# Fitting a nanobody to a Streptomyces peptidase inhibitor

How does a binder grip a surface where greasy side chains lie among flexible, charged ones? It must cover the nonpolar parts without stranding polar groups away from water. That is the problem at this site on a peptidase inhibitor family I36 protein from an unclassified Streptomyces.

Target sequence: MRRSVLKARITRSAGVALAAGVIGMGVMTTPAQAAAGSCYRDSICVWSKENFKGRYGRVEAQARHCTSSRSVGARSINNNTRFMLNMYSKTNCKGRVFSLNWGTKMKDGFPFPVKSFKTM

Starting nanobody: QVQLQESGGGLVQAGGSLRLSCTTSGLTSSINNLSWFRQAPGEEREFVGAIYLGGGRTDYADSVKGRFTISRDNAKNTFYLQMNSLKTEDTAVYYCAALSSSYRSPRDVSMYWGQGTQVTVSS

Folding the sequences together gives this model.
């Protein structure tokens, strides 16, 4: 279960699928199994592990705004904004950088853990 | 069917220069980055440098700044790594990579890799 959350803080999700015995619960018929890497509109969503797993963070887009992680850095990202996203190897938008086009997501293959990013 | 092909590798003496080329094909209009990586025996693949969307900004690893330059020829779908003042520690297999979406999944960005070209710097 991967749902975009409104808060900027990291939300951990235990794996999808409910405990055995929840037969007939509406969650089986709802979009509780949202697609991996789902991200609320106009948001940048980050995960600490590849494939949209691990600790989750979300921020709303602001133009030309640098956001720093206070943790181990992101290894998957969904840029569900209309901005180009520059992603950095150090906090405060310092260090090495690579870019992710608007409306795109990246599940793995990062050249470094992303510790900050800036909307362009 | 994204394909990247490196060329221009070889043997060169320390202090010398070499230019690597990466010819790209099958890339959609959704290219994000073009980059160079290298891998020495027994080491992890390391970032060398990149040229970013729009073709104007470049970035380099500290170990190669001032010696290596990335450039692009838009007309030829080719980008280059000019390596000057080569050192024996620059010996590695050099890979070009493209960070791009696929035709079938335009929102899903992946890193596509070439097969690598050997650069050997002798003392």
């Amino acid at each position: 279960m991967r749902r975009s959350v409104l808060k900027a803080r990291i939300t951990r999700s235990a794996g999808v699928a409910l405990a055995a015995g929840v037969i007939g619960m509406g969650v089986m018929t709802t979009p509780a199994q949202a697609a991996a890497g789902s991200c609320y509109r106009d948001s940048i969503c980050v995960w600490s592990k590849e494939n949209f797993k691990g600790r989750y963070g979300r921020v709303e887009a602001q133009a030309r705004h640098c956001t720093s992680s206070r943790s181990v850095g992101a290894r998957s990202i969904n840029n569900n904004t209309r901005f180009m996203l520059n992603m950095y190897s150090k906090t405060n938008c310092k260090g090495r950088v690579f870019s992710l086009n608007w409306g795109t997501k990246m599940k793995d293959g990062f050249p470094f853990p992303v510790k900050s990013f800036k909307t362009m | 069917q994204v394909q990247l092909q490196e060329s221009g590798g070889g043997l060169v003496q320390a202090g010398g220069s070499l230019r690597l080329s990466c010819t790209t094909s099958g890339l959609t209009s959704s290219i994000n980055n073009l980059s160079w990586f290298r891998q020495a025996p027994g080491e992890e693949r390391e970032f060398v440098g990149a040229i970013y969307l729009g073709g104007g900004r470049t970035d380099y690893a500290d170990s190669v700044k001032g010696r290596f330059t990335i450039s692009r020829d838009n007309a030829k779908n080719t980008f280059y790594l000019q390596m000057n003042s080569l050192k024996t520690e620059d010996t590695a297999v050099y890979y070009c990579a493209a960070l791009s979406s696929s035709y079938r999944s335009p929102r899903d960005v992946s890193m596509y890799w070439g097969q690598g070209t050997q650069v050997t710097v002798s003392s």

All structures and shifts in binding here come from computation, not measurement. Residues are numbered sequentially along each chain, without an antibody numbering scheme. Every change is made to the nanobody that is the running best, initially the starting design. CDR1, CDR2 and CDR3 are its variable loops.

## 1. What does D108S do in CDR3?

Result: The mutant underperforms badly in silico. Binder Asp108 forms a salt bridge with target Lys105. Serine is neutral, and losing that charge pairing may be why no reliable pose emerges.

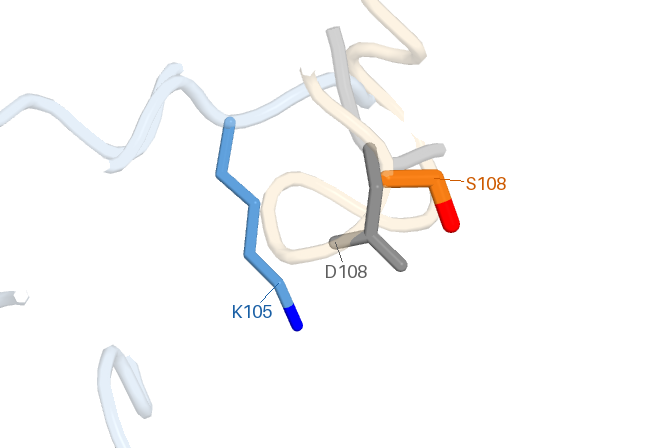
D108S overlaid on the earlier pose beside target Lys105, with the old side chain gray, the new one orange and target residues blue. Dashes in these pictures mark polar contacts in a single prediction; some don't hold up in repeat predictions, and the text doesn't count them.

## 2. How does histidine compare, in D108H?

Result: It also falls far below the running best in silico. Histidine is larger than serine but likewise offers target Lys105 no negative charge, and the binder's placement becomes uncertain.

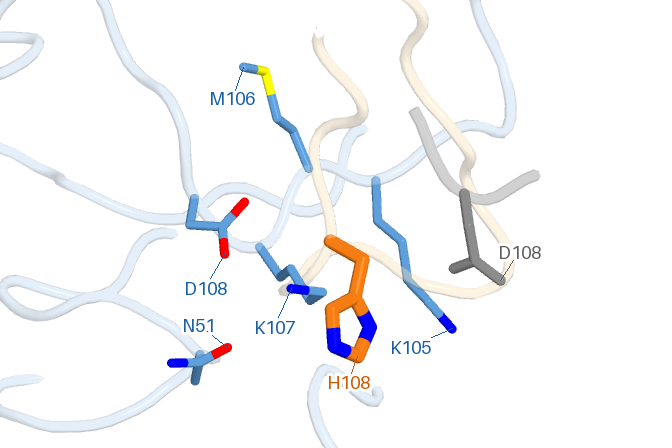
D108H on the earlier pose, near target Lys105, Met106 and Lys107.

## 3. What happens with V109Y?

Result: This change underperforms in silico. Val109 in CDR3 rests against target Leu100, Thr104 and Met106, and its backbone hydrogen-bonds to that of Lys105. Tyrosine may be too bulky here, though no dependable pose confirms it.

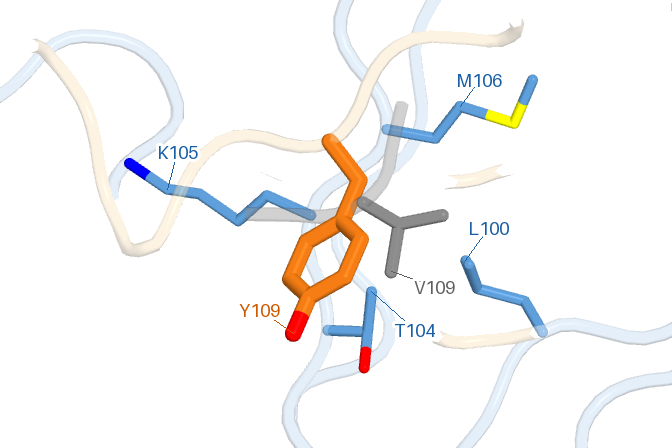
V109Y among target Leu100, Thr104, Lys105 and Met106.

## 4. Where does P106L lead?

Result: In silico, it underperforms by a wide margin. Pro106 in CDR3 only grazes target Thr104, so contacts do not explain why the mutant lacks a convincing pose. Proline's rigid ring may help shape the loop.

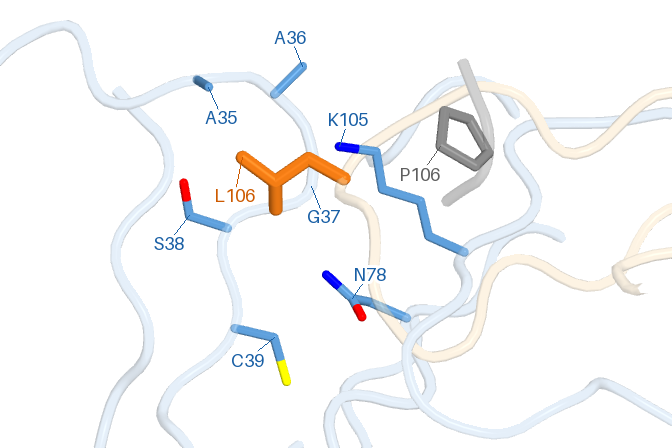
P106L on the earlier pose, near target Ser38, Asn78 and Lys105.

## 5. How does M111K fare?

Result: The mutant heavily underperforms in silico. Met111 in CDR3 lies against target Pro111, while the lysine version cannot be placed reliably. A positive charge probably suits that nonpolar ring poorly.

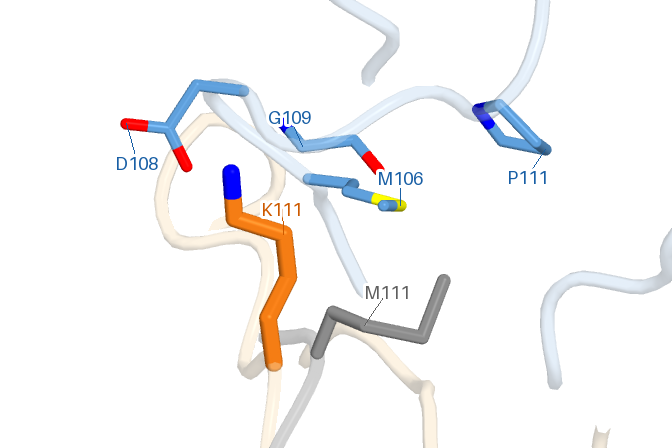
M111K on the earlier pose, with target Met106, Gly109 and Pro111.

## 6. What is the effect of L99P?

Result: It lands far behind the running best in silico. Leu99 in CDR3 nestles against target Phe98 and Met106. Proline has less reach and constrains the backbone, either of which could account for the uncertain pose.

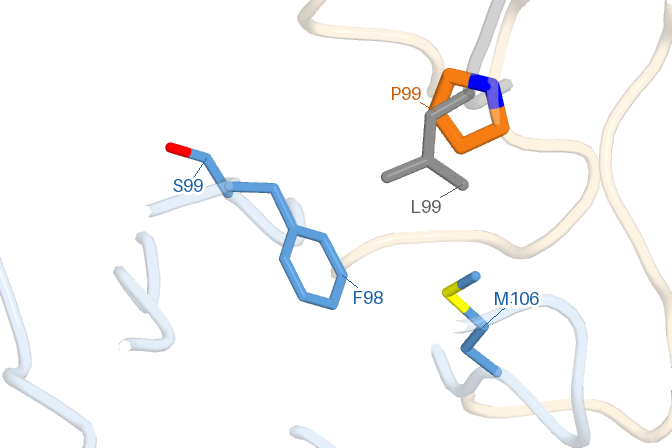
L99P on the earlier pose, facing target Phe98, Ser99 and Met106.

## 7. What about Y52R, in CDR2?

Result: Arginine underperforms sharply in silico. Binder Tyr52 touches target Val97 and hydrogen-bonds to its backbone. Trading the ring for a flexible, charged chain plausibly disturbs that fit, and no trustworthy arrangement replaces it.

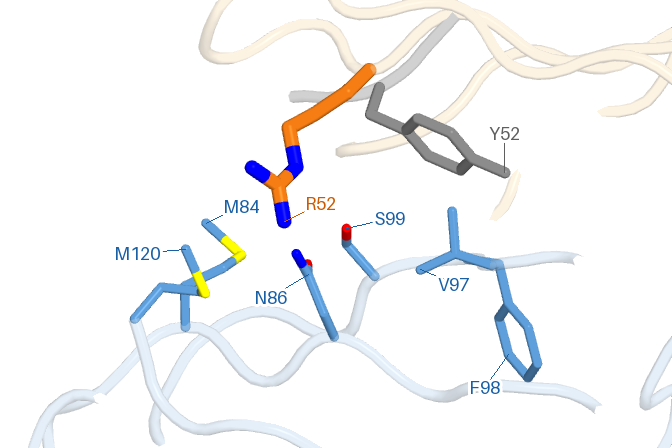
Y52R on the earlier pose, near target Met84, Val97 and Phe98.

## 8. Back in CDR3, what does L99K do?

Result: This mutant greatly underperforms in silico. Lysine would bring a charge to where leucine meets target Phe98 and Met106. The pose is unreliable, but burying that charge is a likely cost.

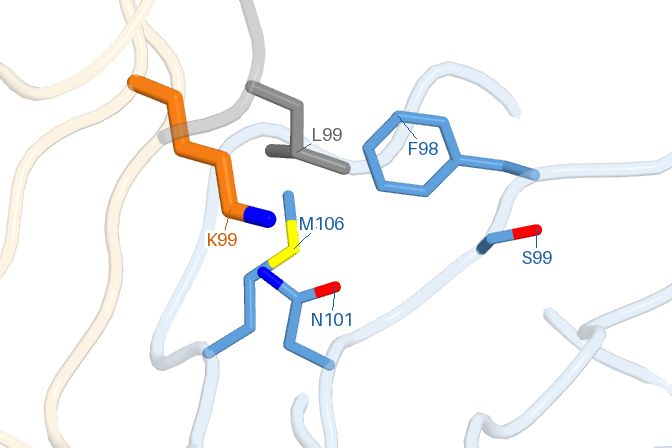
L99K with target Phe98, Ser99, Asn101 and Met106.

## 9. How does leucine's isomer do, in L99I?

Result: It too underperforms badly in silico. Isoleucine is just as greasy but branches closer to the backbone, and it yields no clear pose. Contact with target Phe98 and Met106 seems to depend on shape as well as hydrophobicity.

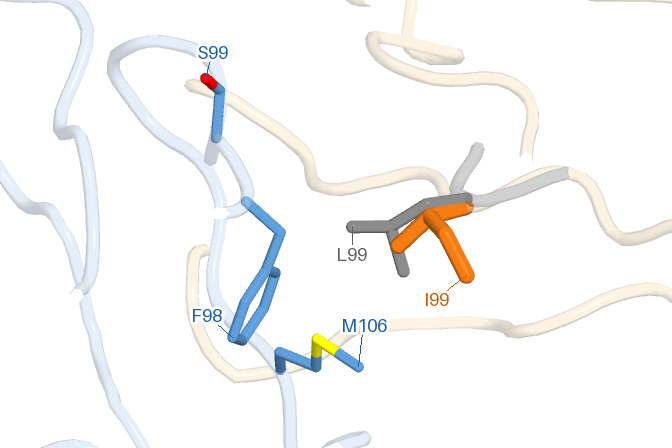
L99I on the earlier pose, beside target Phe98 and Met106.

## 10. And a small polar residue, with L99S?

Result: Serine trails the running best by a long way in silico. It is probably too short and polar to replace leucine against target Phe98 and Met106, and the complex is left poorly defined.

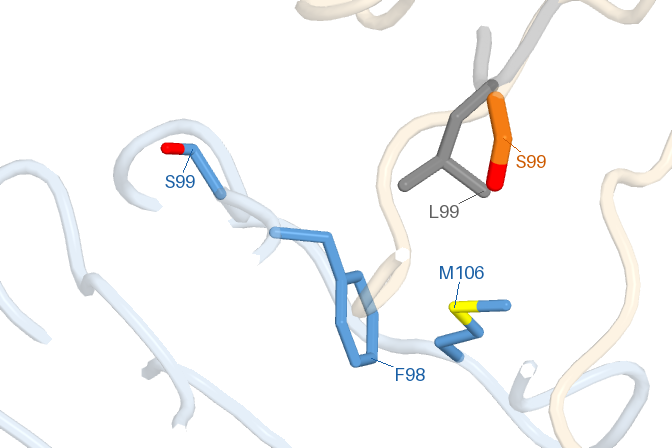
L99S on the earlier pose, opposite target Phe98, Ser99 and Met106.

## 11. What comes of V109E?

Result: The change underperforms severely in silico, with no credible pose. Glutamate would put a charge where valine meets target Leu100, Thr104 and Met106. Together with V109Y, this suggests a preference for something compact and nonpolar.

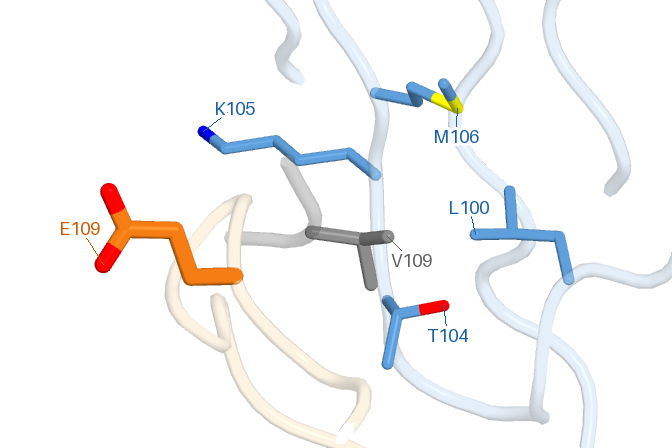
V109E among target Leu100, Thr104, Lys105 and Met106.

## 12. How does R107F perform?

Result: In silico, it underperforms by a large margin. Arg107 in CDR3 hydrogen-bonds to the backbone of target Gly103 and pairs backbones with Lys105, whose like charge is close by. Phenylalanine removes that repulsion yet gives no reliable pose, perhaps because a bulky ring fits this polar spot poorly.

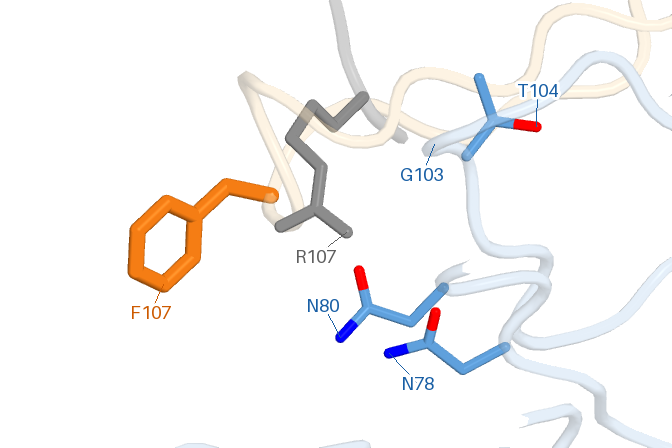
R107F on the earlier pose, near target Asn78, Asn80, Gly103 and Thr104.

## 13. What does N33D do in CDR1?

Result: The mutant underperforms in silico. Binder Asn33 contacts target Phe98 and hydrogen-bonds to the backbone of Ser99. Aspartate has a similar shape, but its side chain cannot donate a hydrogen bond, a possible reason for the doubtful pose.

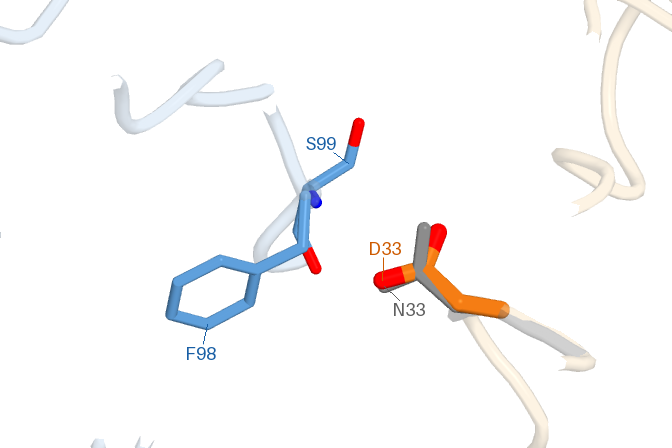
N33D on the earlier pose, beside target Phe98 and Ser99.

## 14. What happens with D108E?

Result: It strongly outperforms in silico and becomes the running best. Like aspartate, Glu108 forms a salt bridge with target Lys105, but its longer chain also lies against Lys105 and Lys107. Given the serine and histidine results, negative charge with extra reach looks like the useful combination.

The whole pose shifts too. In the binder's framework, Glu43 gains a salt bridge with target Arg96, Glu44 a hydrogen bond to Ser89, and Arg45 contact with Pro111. Meanwhile, Asn32 in CDR1 lets go of target Leu100 and Asn101. Some of the predicted gain may come from this repositioning.

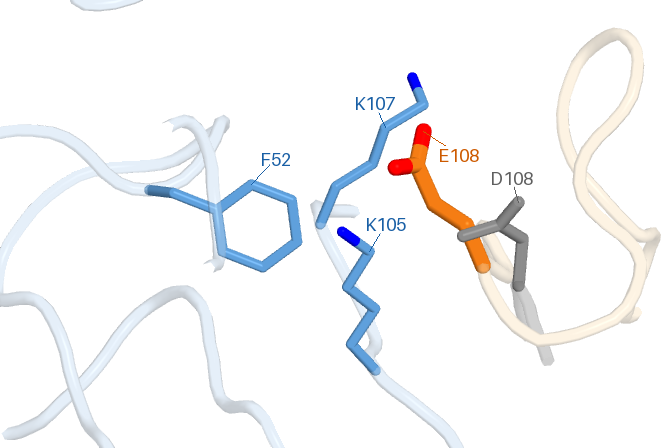
D108E with target Phe52, Lys105 and Lys107.

## 15. With Glu108 in place, how does S110G fare?

Result: Glycine underperforms heavily in silico. Ser110 in CDR3 hydrogen-bonds to the target's Asp108. Removing its hydroxyl and loosening the backbone could each explain why the binder no longer has a clear placement.

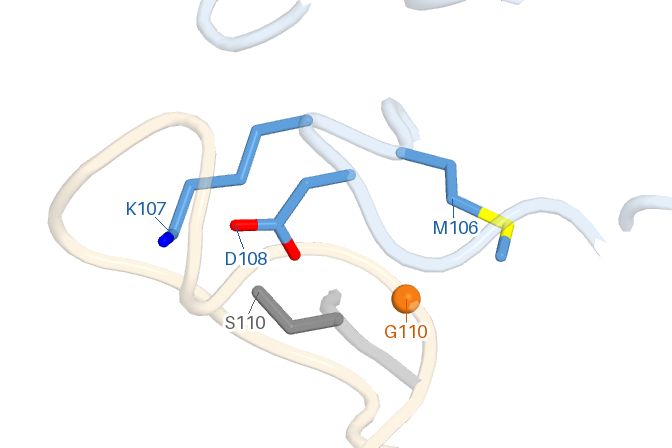
S110G on the earlier pose, near target Met106, Lys107 and Asp108.

## 16. What does reversing a charge do, in R107E?

Result: The mutant falls far short of the running best in silico. Binder Arg107 touches target Gly103 and hydrogen-bonds to the backbones of Gly103 and Lys105. Glutamate gives no dependable pose, possibly because its carboxylate sits poorly near backbone oxygens.

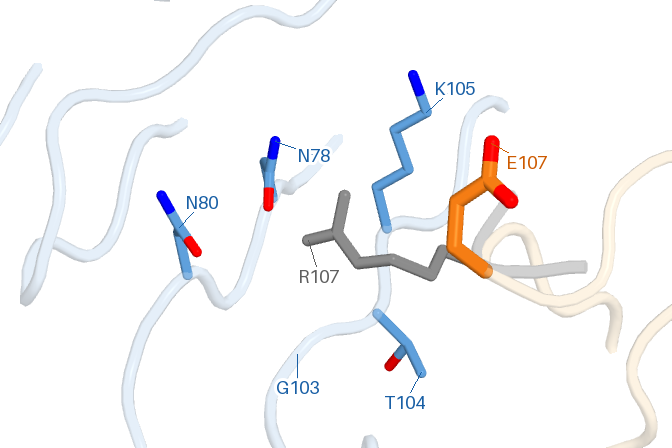
R107E with target Asn78, Asn80, Gly103, Thr104 and Lys105.

## 17. What about a neutral amide, in R107N?

Result: Asparagine outperforms in silico, joining D108E in the running best. Asn107 keeps the backbone pairing with target Lys105 but gives up arginine's contacts with Gly103. Binder Glu46 also loses a salt bridge with target Arg96, so contacts alone do not explain the gain. A smaller, neutral, polar residue may be easier to accommodate beside a lysine.

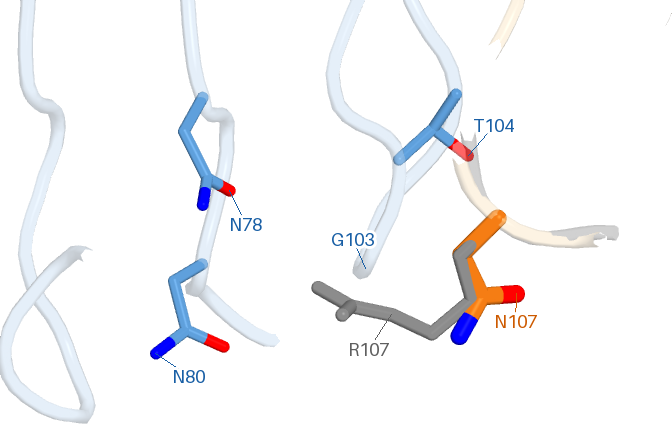
R107N near target Asn78, Asn80, Gly103 and Thr104.

## 18. How does N107Y compare?

Result: It greatly underperforms the running best in silico. Asn107 pairs backbones with target Lys105, whereas the tyrosine mutant cannot be placed with confidence. As with phenylalanine, an aromatic ring may interfere with that pairing.

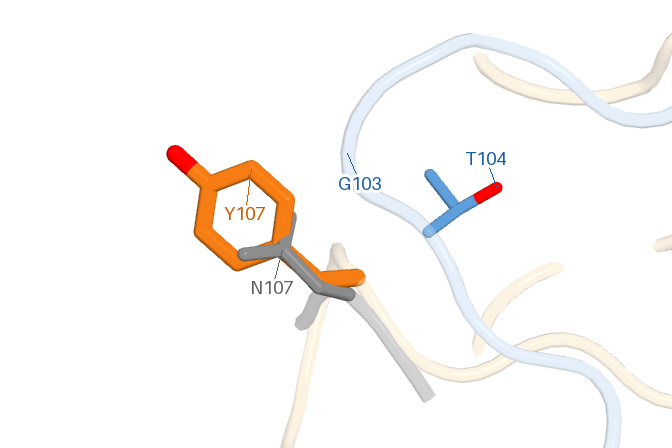
N107Y beside target Gly103 and Thr104.

## What this target wants

The best design overall is D108E/R107N, which far outperforms the start in silico and has a confidently predicted interface.

Final sequence: QVQLQESGGGLVQAGGSLRLSCTTSGLTSSINNLSWFRQAPGEEREFVGAIYLGGGRTDYADSVKGRFTISRDNAKNTFYLQMNSLKTEDTAVYYCAALSSSYRSPNEVSMYWGQGTQVTVSS

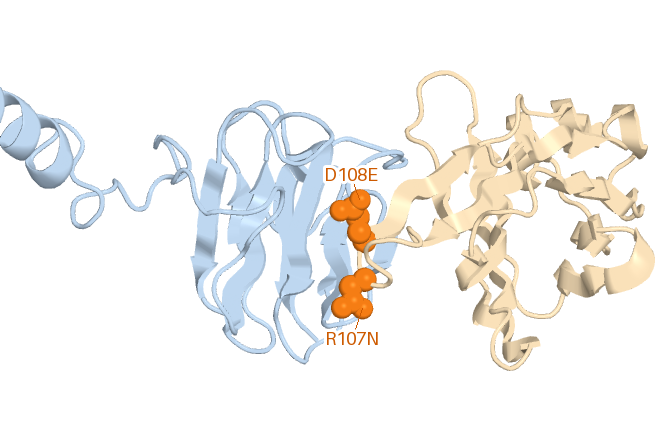
The final complex, with the target pale blue, the binder pale orange and the side chains changed by D108E/R107N as orange spheres.

The predictions favor a CDR3 that runs along the target's backbone, with binder Asn107, Val109 and Met111 making main-chain hydrogen bonds to the stretch from target Lys105 to Asp108. Among the side chains tried, they prefer a small neutral amide at binder position 107, a long acid at 108 to meet target Lys105, and compact, nonpolar valine at 109 against Thr104 and Met106. They also favor keeping binder Leu99 against Met106, along with rigid Pro106, hydrogen-bonding Ser110 and uncharged Met111.

The framework completes the modelled interface, although none of its residues is tested directly. Binder Phe37, Arg45 and Trp113 gather around target Pro111, Glu43 and Glu46 meet Arg96, and Glu44 reaches Ser89.

The predictions disfavor aromatics or glutamate at binder position 107, loss of the acid at 108, bulk or charge at 109, and even a close substitute for Leu99. They also argue against N33D and Y52R in the starting design, though neither position is among the final contacts.